The binder covers a helical surface of a Sel1 repeat family protein from Burkholderiaceae, where small and hydrophobic side chains lie among charged ones. The binder is a 125-residue nanobody, and both chains are numbered sequentially, with no antibody scheme.

Target: MNRTETRVLVKRVAQCRDPQAALSLYEHSIAAGHKRIALLRYMDARDLSVPMTQRHHAYACAVANALSDREMEAVARQALKRSRDRQAPPGNANGP

Starting binder: QVQLQESGGGTVQPGGSLKLSCSAAPEDISRIATMGWFRQAPGQEREFVAGIFLDLRVTYYADSVKGRFTISRDNAMNAVYLQMNSVKAEDTAVYYCAASLGYSVRLRAEDVDYWGQGTQVTVSS

Backbone model:
Amino acid sequence: MNRTETRVLVKRVAQCRDPQAALSLYEHSIAAGHKRIALLRYMDARDLSVPMTQRHHAYACAVANALSDREMEAVARQALKRSRDRQAPPGNANGP
Amino acid sequence: QVQLQESGGGTVQPGGSLKLSCSAAPEDISRIATMGWFRQAPGQEREFVAGIFLDLRVTYYADSVKGRFTISRDNAMNAVYLQMNSVKAEDTAVYYCAASLGYSVRLRAEDVDYWGQGTQVTVSS
């Protein structure tokens, strides 16, 4: 997956709440061995009700249990903000 | 609207153990990302005790309870438990189950979407 394809998928998740785009981004992060960004993409996918396999859960659990409390707080706060931004009415993007 | 049902409160001697439980309907549990417990002693503000990310099974504890309390989830029962061991007089409080639709480390009060009714825990000598 190149940078252009990634940017398209990121926009689809943020603007269209596209669950297939969220899953594709998470699977890319797994394949790339990402840590924090993979966990964040997992949380986005879960927020969008993406069906997850046991392998998807296991990877996220392993990453989460390896993070410090401070790192985990940062990821969780970012995921919560993204979730709230996705639910905002059009024209209210980037709310608190 | 999520309804949280707490149980397990009561009286326990110092050094003893007690187990609290909190449950919600299965369809509600699937929407909840974070569950946990707060407590409130008379004249005090509610304070965070313990929290868990339900799907990731990542747990967090207030410093005052680390090593003594354990939060856990039983998927089969759609319930979250607080195992309280080596209890002290300072643990006397009303314990509230709390839930958030988002991931919230230490389950800050402003991130709580649903509160339980509370269950009394009394540690008496």
């Amino acid at each position: 997956m190149n940078r252009t394809e990634t940017r398209v998928l990121v926009k689809r998740v943020a603007q269209c709440r596209d669950p297939q785009a969220a899953l594709s981004l998470y699977e890319h992060s797994i394949a790339a061995g990402h840590k924090r960004i993979a966990l964040l993409r997992y949380m986005d996918a879960r927020d969008l009700s993406v069906p997850m396999t046991q392998r998807h859960h296991a990877y996220a659990c392993a990453v989460a249990n390896a993070l410090s409390d401070r790192e985990m707080e940062a990821v969780a706060r970012q995921a919560l903000k993204r979730s709230r931004d996705r639910q905002a009415p059009p024209g209210n993007a980037n709310g608190p | 609207q999520v309804q949280l049902q707490e149980s397990g409160g009561g009286t326990v001697q110092p050094g003893g153990s007690l187990k609290l439980s909190c449950s919600a309907a299965p369809e509600d549990i699937s929407r909840i990302a974070t569950m946990g417990w707060f407590r409130q002693a008379p004249g005090q503000e509610r304070e965070f005790v313990a929290g868990i990310f339900l799907d990731l099974r990542v747990t967090y504890y207030a410093d005052s309870v680390k090593g003594r309390f354990t939060i856990s989830r039983d998927n089969a029962m759609n319930a979250v438990y607080l195992q309280m061991n080596s209890v002290k007089a300072e643990d006397t409080a009303v314990y509230y189950c709390a839930a958030s639709l988002g991931y919230s480390v230490r389950l800050r009060a402003e991130d709580v979407d649903y509160w339980g009714q509370g269950t009394q825990v009394t540690v008496s000598s």

All structures and binding effects here are computed, not measured, and may be mistaken. Each round makes replacements in the incumbent, the best binder so far.

Round 1 makes F53L in CDR2, where the phenylalanine rests against target M72 and A76. F53L likely disfavors complex formation strongly. No reliable pose emerges, so the loss of the ring's packing is only a possible cause.

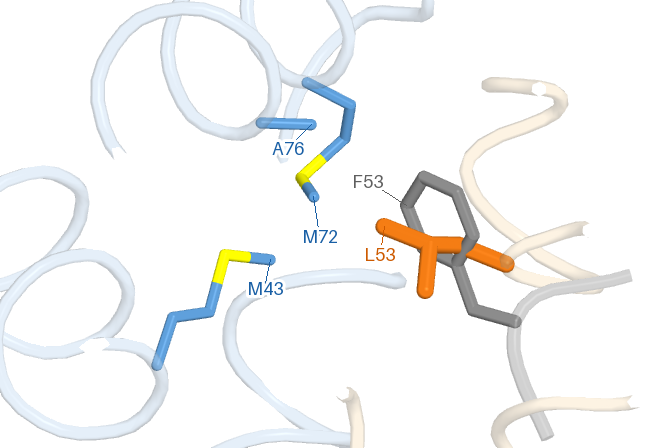
F53L near target M43, M72 and A76, with the old side chain gray, the new one orange and target residues blue. Dashes in these pictures mark polar contacts in a single prediction; some don't hold up in repeat predictions, and the text doesn't count them.

Round 2 is the entry for L56F+Y103L+R106K. In CDR2, L56 nestles among target L39, Y42, A60, C61 and A64; in CDR3, Y103 covers target M43 and A76, and R106 pairs with target E73. Predicted verdict: impaired binder. In a changed pose, F56 meets target A64, N65 and M72, while K106 grazes target L80. L103 lies on target A60 and C61, with a backbone hydrogen bond to target Y42. Phenylalanine may be too bulky for the leucine's niche, though the replacements cannot be separated.

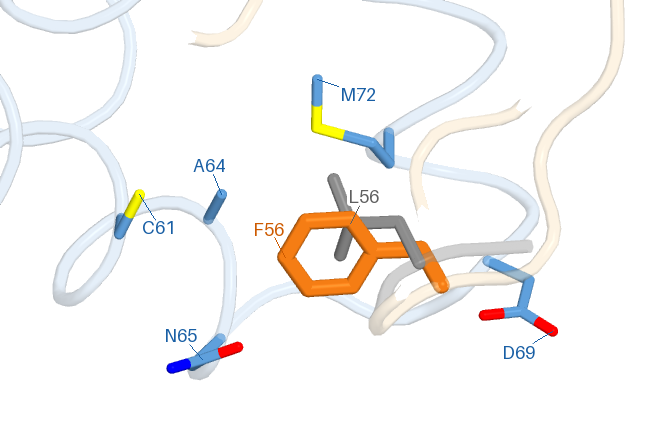
L56F with target C61, A64, N65, D69 and M72, the old binder overlaid on the new pose.

For round 3, let's talk about V58I+Y103L+R108S. V58 in CDR2 brushes target A64 and N65, Y103 covers target M43 and A76, and R108 in CDR3 sits near the like charge of target R77. The set is predicted to hurt binding badly. There is no dependable pose to explain why, although Y103L recurs from the previous round.

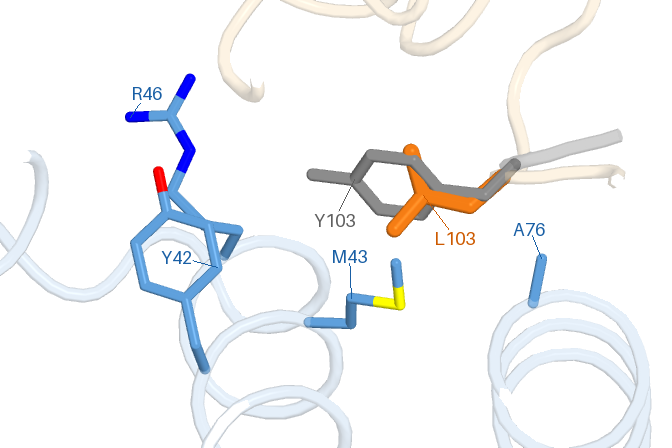
Y103L placed on the earlier pose, with target Y42, M43, R46 and A76.

Round 4 replaces F53, on target M72 and A76; R108, near target R77; and CDR3 residue D111, salt-bridged to target R84. F53I+R108W+D111A in the binder: likely a far poorer binder than the incumbent. I53 only skims target M72, and A111 has no lasting contact. W108 leans on target R77 and Y103 gains target R46, but this packing apparently cannot repay the lost ring and salt bridge.

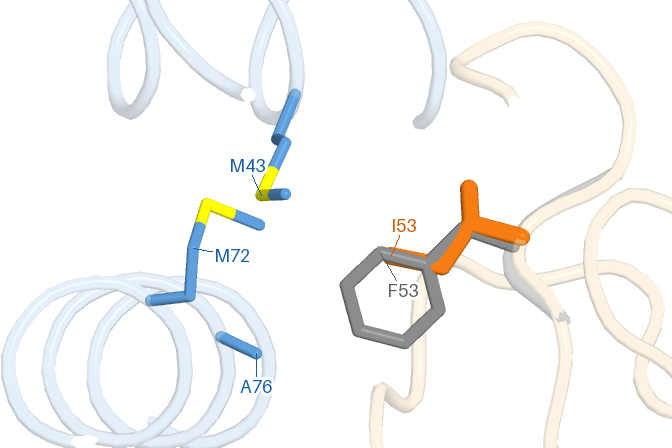
F53I with target M43, M72 and A76.

Round 5 makes F53L+S104L+R106Y. F53 rests on target M72 and A76, S104 in CDR3 has no steady partner, and R106 pairs with target E73. The combination likely favors complex formation, and it becomes the incumbent. The new contacts are all light: L53 with target M72, L104 with target L80, and Y106 with target D69. L56 gives up target C61 and gains a backbone hydrogen bond to target N65. Since F53L alone fares badly, one or both CDR3 replacements seem to compensate, perhaps by letting the loops settle differently.

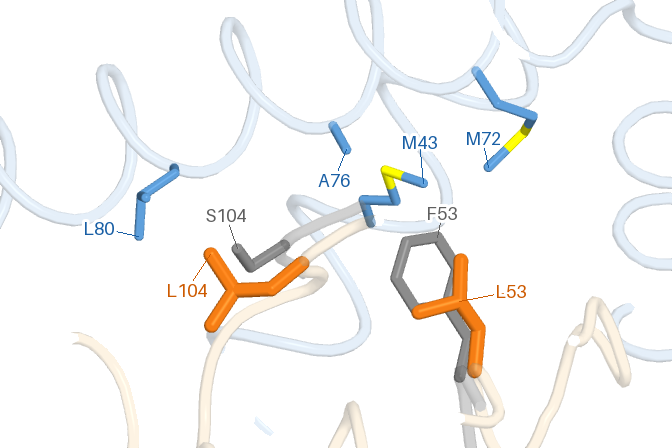
F53L and S104L with target M43, M72, A76 and L80.

Round 6 is the entry for A33F+L53E+D55I. A33 in CDR1 grazes target R46, L53 grazes target M72, and D55 in CDR2 lies against target R46 in a salt bridge. Predicted verdict: severely impaired binder. The nanobody shifts, bringing all three new residues onto target M43, with F33 also on target R46 and I55 on target Y42. Losing an ion pair while pressing a carboxylate against methionine is plausibly costly.

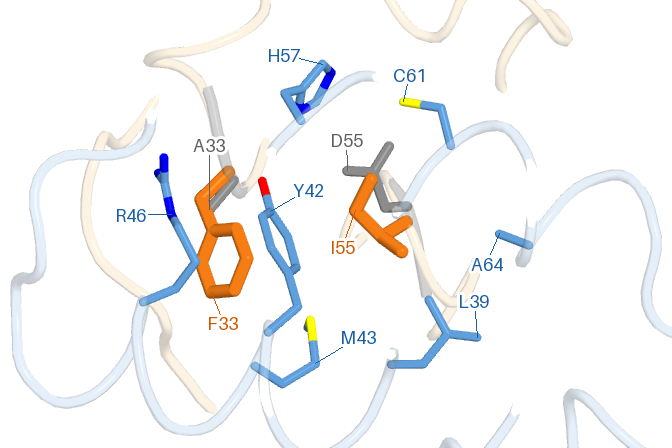
D55I and A33F with target L39, Y42, M43, R46, H57, C61 and A64, the old binder overlaid on the new pose.

For round 7, let's talk about S30F+D55I+T59M. Target R46 makes a backbone hydrogen bond with S30 in CDR1 and a salt bridge with D55, while T59 in CDR2 has no steady partner. Predicted binding is about unchanged, and the incumbent stays. In a different pose, F30 lies on target T53, Q54 and H57, I55 lies on target Y42, A60 and C61, and M59 remains free. New packing may offset the lost polar bonds.

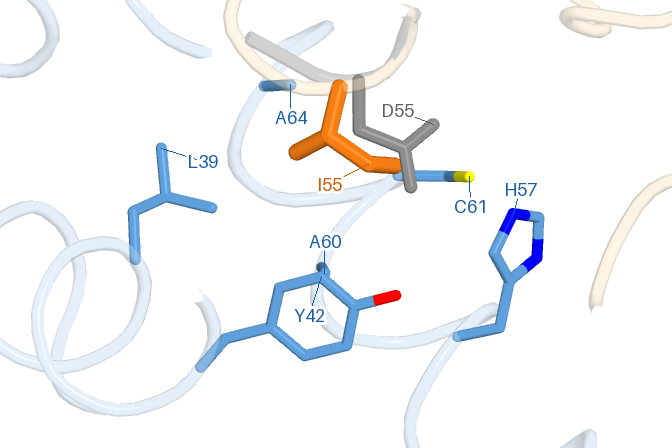
D55I with target L39, Y42, H57, A60, C61 and A64, the old binder overlaid on the new pose.

Round 8 replaces A33, which grazes target R46; V58, now against target A64; and Y103, now on target M43 and R46. A33F+V58I+Y103L in the binder: likely a much poorer binder than the incumbent. The variant cannot be placed with confidence. Each replacement has already appeared in a losing set, so blame remains unassigned.

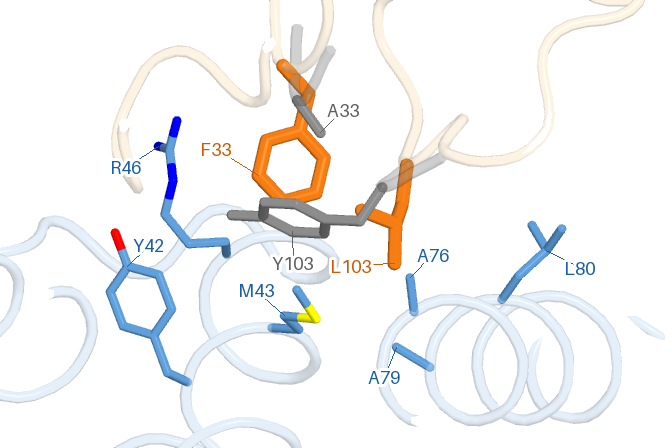
Y103L and A33F with target Y42, M43, R46, A76, A79 and L80.

Round 9 makes L54P at a CDR2 position with no lasting target contact. L54P likely disfavors complex formation by a wide margin. No trustworthy pose results. Proline restricts the backbone and removes an amide hydrogen, which could distort the loop that presents D55 and L56.

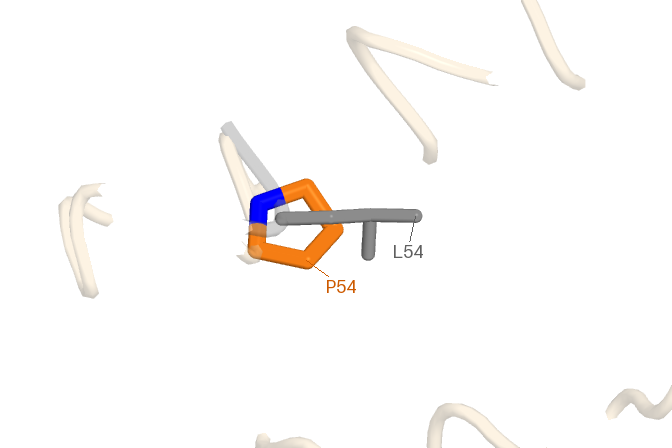
L54P placed on the earlier pose, with no target residue near enough to draw.

Round 10 is the entry for R31I, at a CDR1 arginine that only brushes target R46. Predicted verdict: severely impaired binder. The placement becomes uncertain, and so faint a contact does not explain the loss. The arginine might instead support the loop's shape.

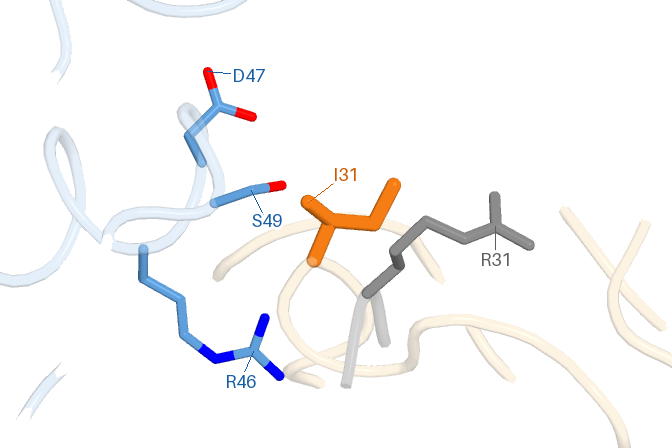
R31I placed on the earlier pose, with target R46, D47 and S49.

For round 11, let's talk about Y103R, which replaces the ring lying on target M43 and R46. It is expected to hurt binding greatly. No convincing pose is found. Arginine would give up aromatic packing and bring positive charge beside target R46, and either could contribute.

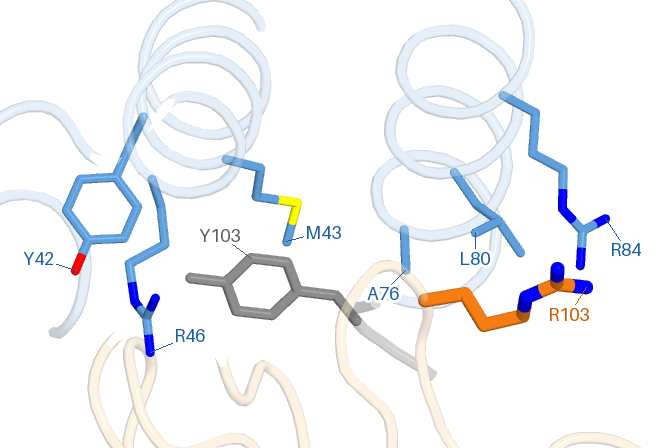
Y103R placed on the earlier pose, with target Y42, M43, R46, A76, L80 and R84.

Round 12 replaces I32 in CDR1, which has a backbone hydrogen bond to target R46, along with L53 and Y106, which skim target M72 and D69 respectively. I32H+L53M+Y106K in the binder: likely far poorer than the incumbent. The pose changes, with H32 against target C61 and hydrogen-bonded to target N65. M53 brushes target M43 and A76, and K106 brushes target D47 and Q87. These mostly light contacts seem a poor substitute for the earlier arrangement.

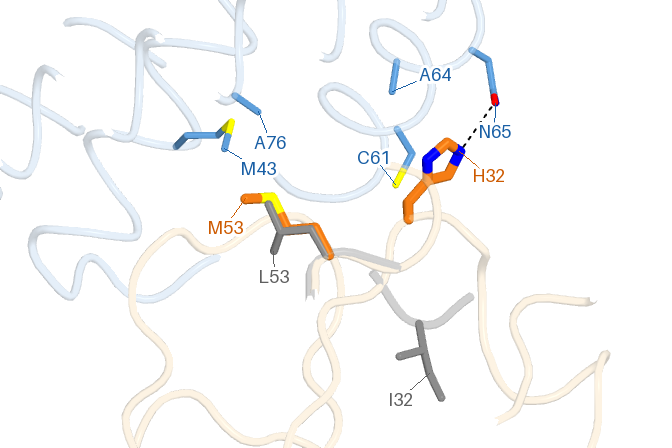
I32H and L53M with target M43, C61, A64, N65 and A76, the old binder overlaid on the new pose.

Round 13 makes S30Y+L53E+Y106G. S30 has a backbone hydrogen bond to target R46, L53 skims target M72, and Y106 skims target D69. The set likely disfavors complex formation strongly. Without a reliable pose, a charge near the hydrophobic patch and a loop loosened by glycine are only candidate causes.

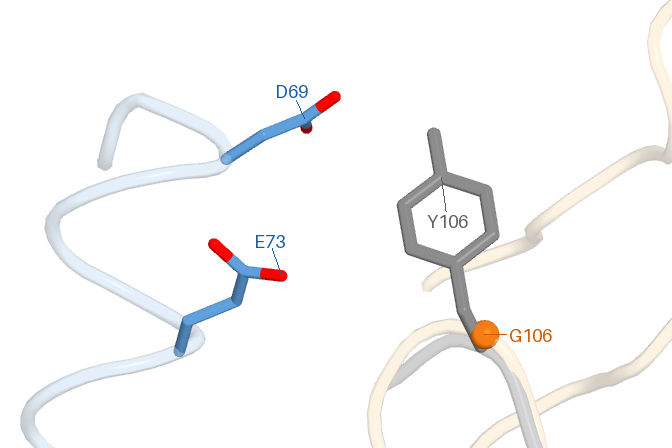
Y106G placed on the earlier pose, with target D69 and E73.

Round 14 is the entry for Y103F, which takes the hydroxyl off the ring on target M43 and R46. Predicted verdict: severely impaired binder. The nanobody sits differently, with F103 against target Y42 and R46. A ring alone appears insufficient, suggesting that the hydroxyl's hydrogen bonding helps set the pose.

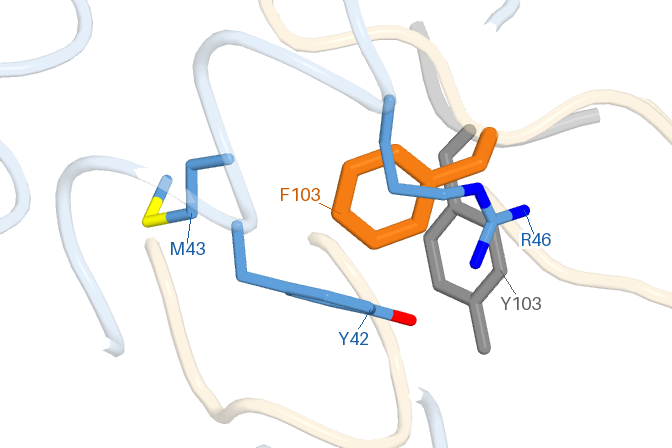
Y103F with target Y42, M43 and R46, the old binder overlaid on the new pose.

For round 15, let's talk about Y103D, again at the tyrosine covering target M43 and R46. It is predicted to hurt binding sharply. No credible pose appears. Aspartate could in principle pair with arginine, but it is probably too short and polar to stand in for tyrosine.

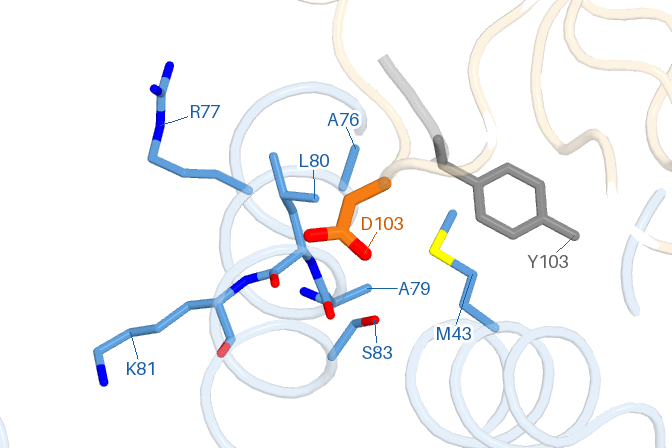
Y103D placed on the earlier pose, with target M43, A76, R77, A79, L80, K81 and S83.

Round 16 replaces R108, which has no steady target contact in the incumbent. R108S in the binder: likely a better binder than the incumbent, and it is carried forward. S108 has no steady contact either, but D111 regains the salt bridge to target R84 seen in the starting design. Removing a positive charge may ease the approach of CDR3 to target R77 and R84. The same replacement is part of the losing set in round 3, where its companions or the earlier background may mask its value.

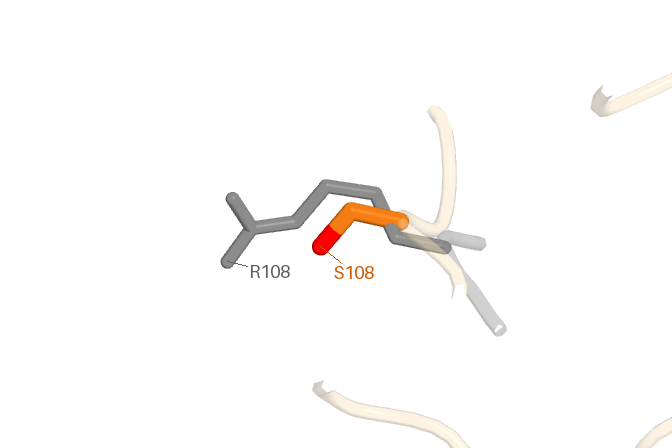
R108S, with no target residue near enough to draw.

Round 17 makes D55E. In the new incumbent, D55 rests on and hydrogen-bonds to target Y42, pairs with target R46, and has a backbone hydrogen bond to target H57. D55E likely disfavors complex formation. E55 keeps only the salt bridge, and Y106 loses a hydrogen bond to target D69. The charge is the same, so the extra methylene probably spoils the fit.

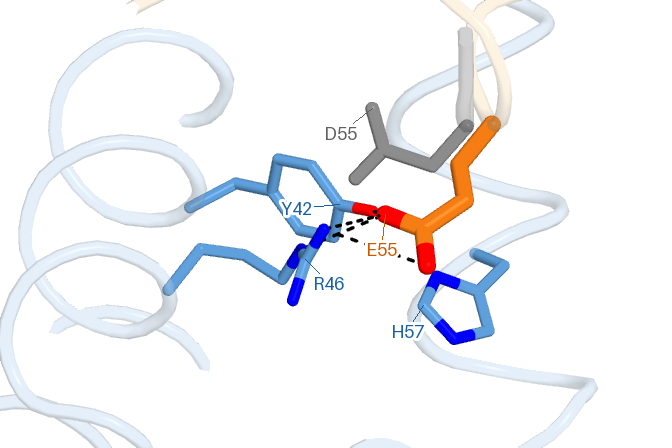
D55E with target Y42, R46 and H57.

Round 18 is the entry for Y60Q, at a CDR2 tyrosine lying against target D69. Predicted verdict: impaired binder. Q60 holds no steady contact, and the bridge from D111 to target R84 disappears. The broad ring may brace the nanobody in a way that flexible glutamine cannot.

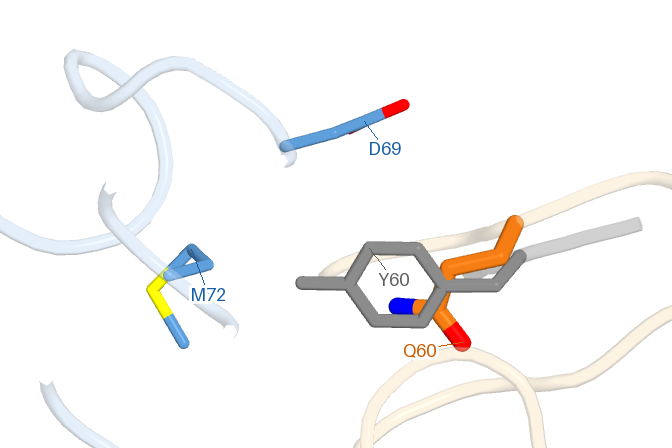
Y60Q with target D69 and M72.

The best design overall is the incumbent from round 16, carrying F53L+S104L+R106Y+R108S. It is predicted to bind far better than the start, with moderate confidence in the modelled interface.

Final binder: QVQLQESGGGTVQPGGSLKLSCSAAPEDISRIATMGWFRQAPGQEREFVAGILLDLRVTYYADSVKGRFTISRDNAMNAVYLQMNSVKAEDTAVYYCAASLGYLVYLSAEDVDYWGQGTQVTVSS

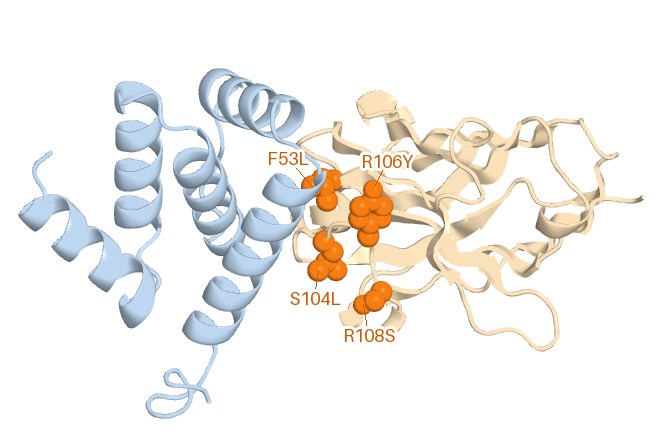
The whole final complex, target pale blue and binder pale orange, with side chains that differ from the start as orange spheres.

Against this target, the predictions favor an interface carried by CDR2 and CDR3. In CDR2, they favor a short acid at 55 for target Y42, R46 and H57, and an aromatic ring at 60 against target D69. Leucine at 56 fits among target L39, Y42, A60 and A64, with V58 also on target A64, though neither is tested alone. CDR1 adds a backbone hydrogen bond from S30 to target R46.

In CDR3, the clearest preference is tyrosine at 103, which covers target M43 and hydrogen-bonds to target R46. V105 lies on target M72 and E73, Y106 hydrogen-bonds to target D69, and D111 pairs with target R84, apparently helped by a small neutral residue at 108. L53, L104 and Y106 are supported only as a set.

The predictions advise against proline at binder position 54, isoleucine at 31, a longer acid at 55, glutamine at 60, and every alternative tried at 103, even phenylalanine.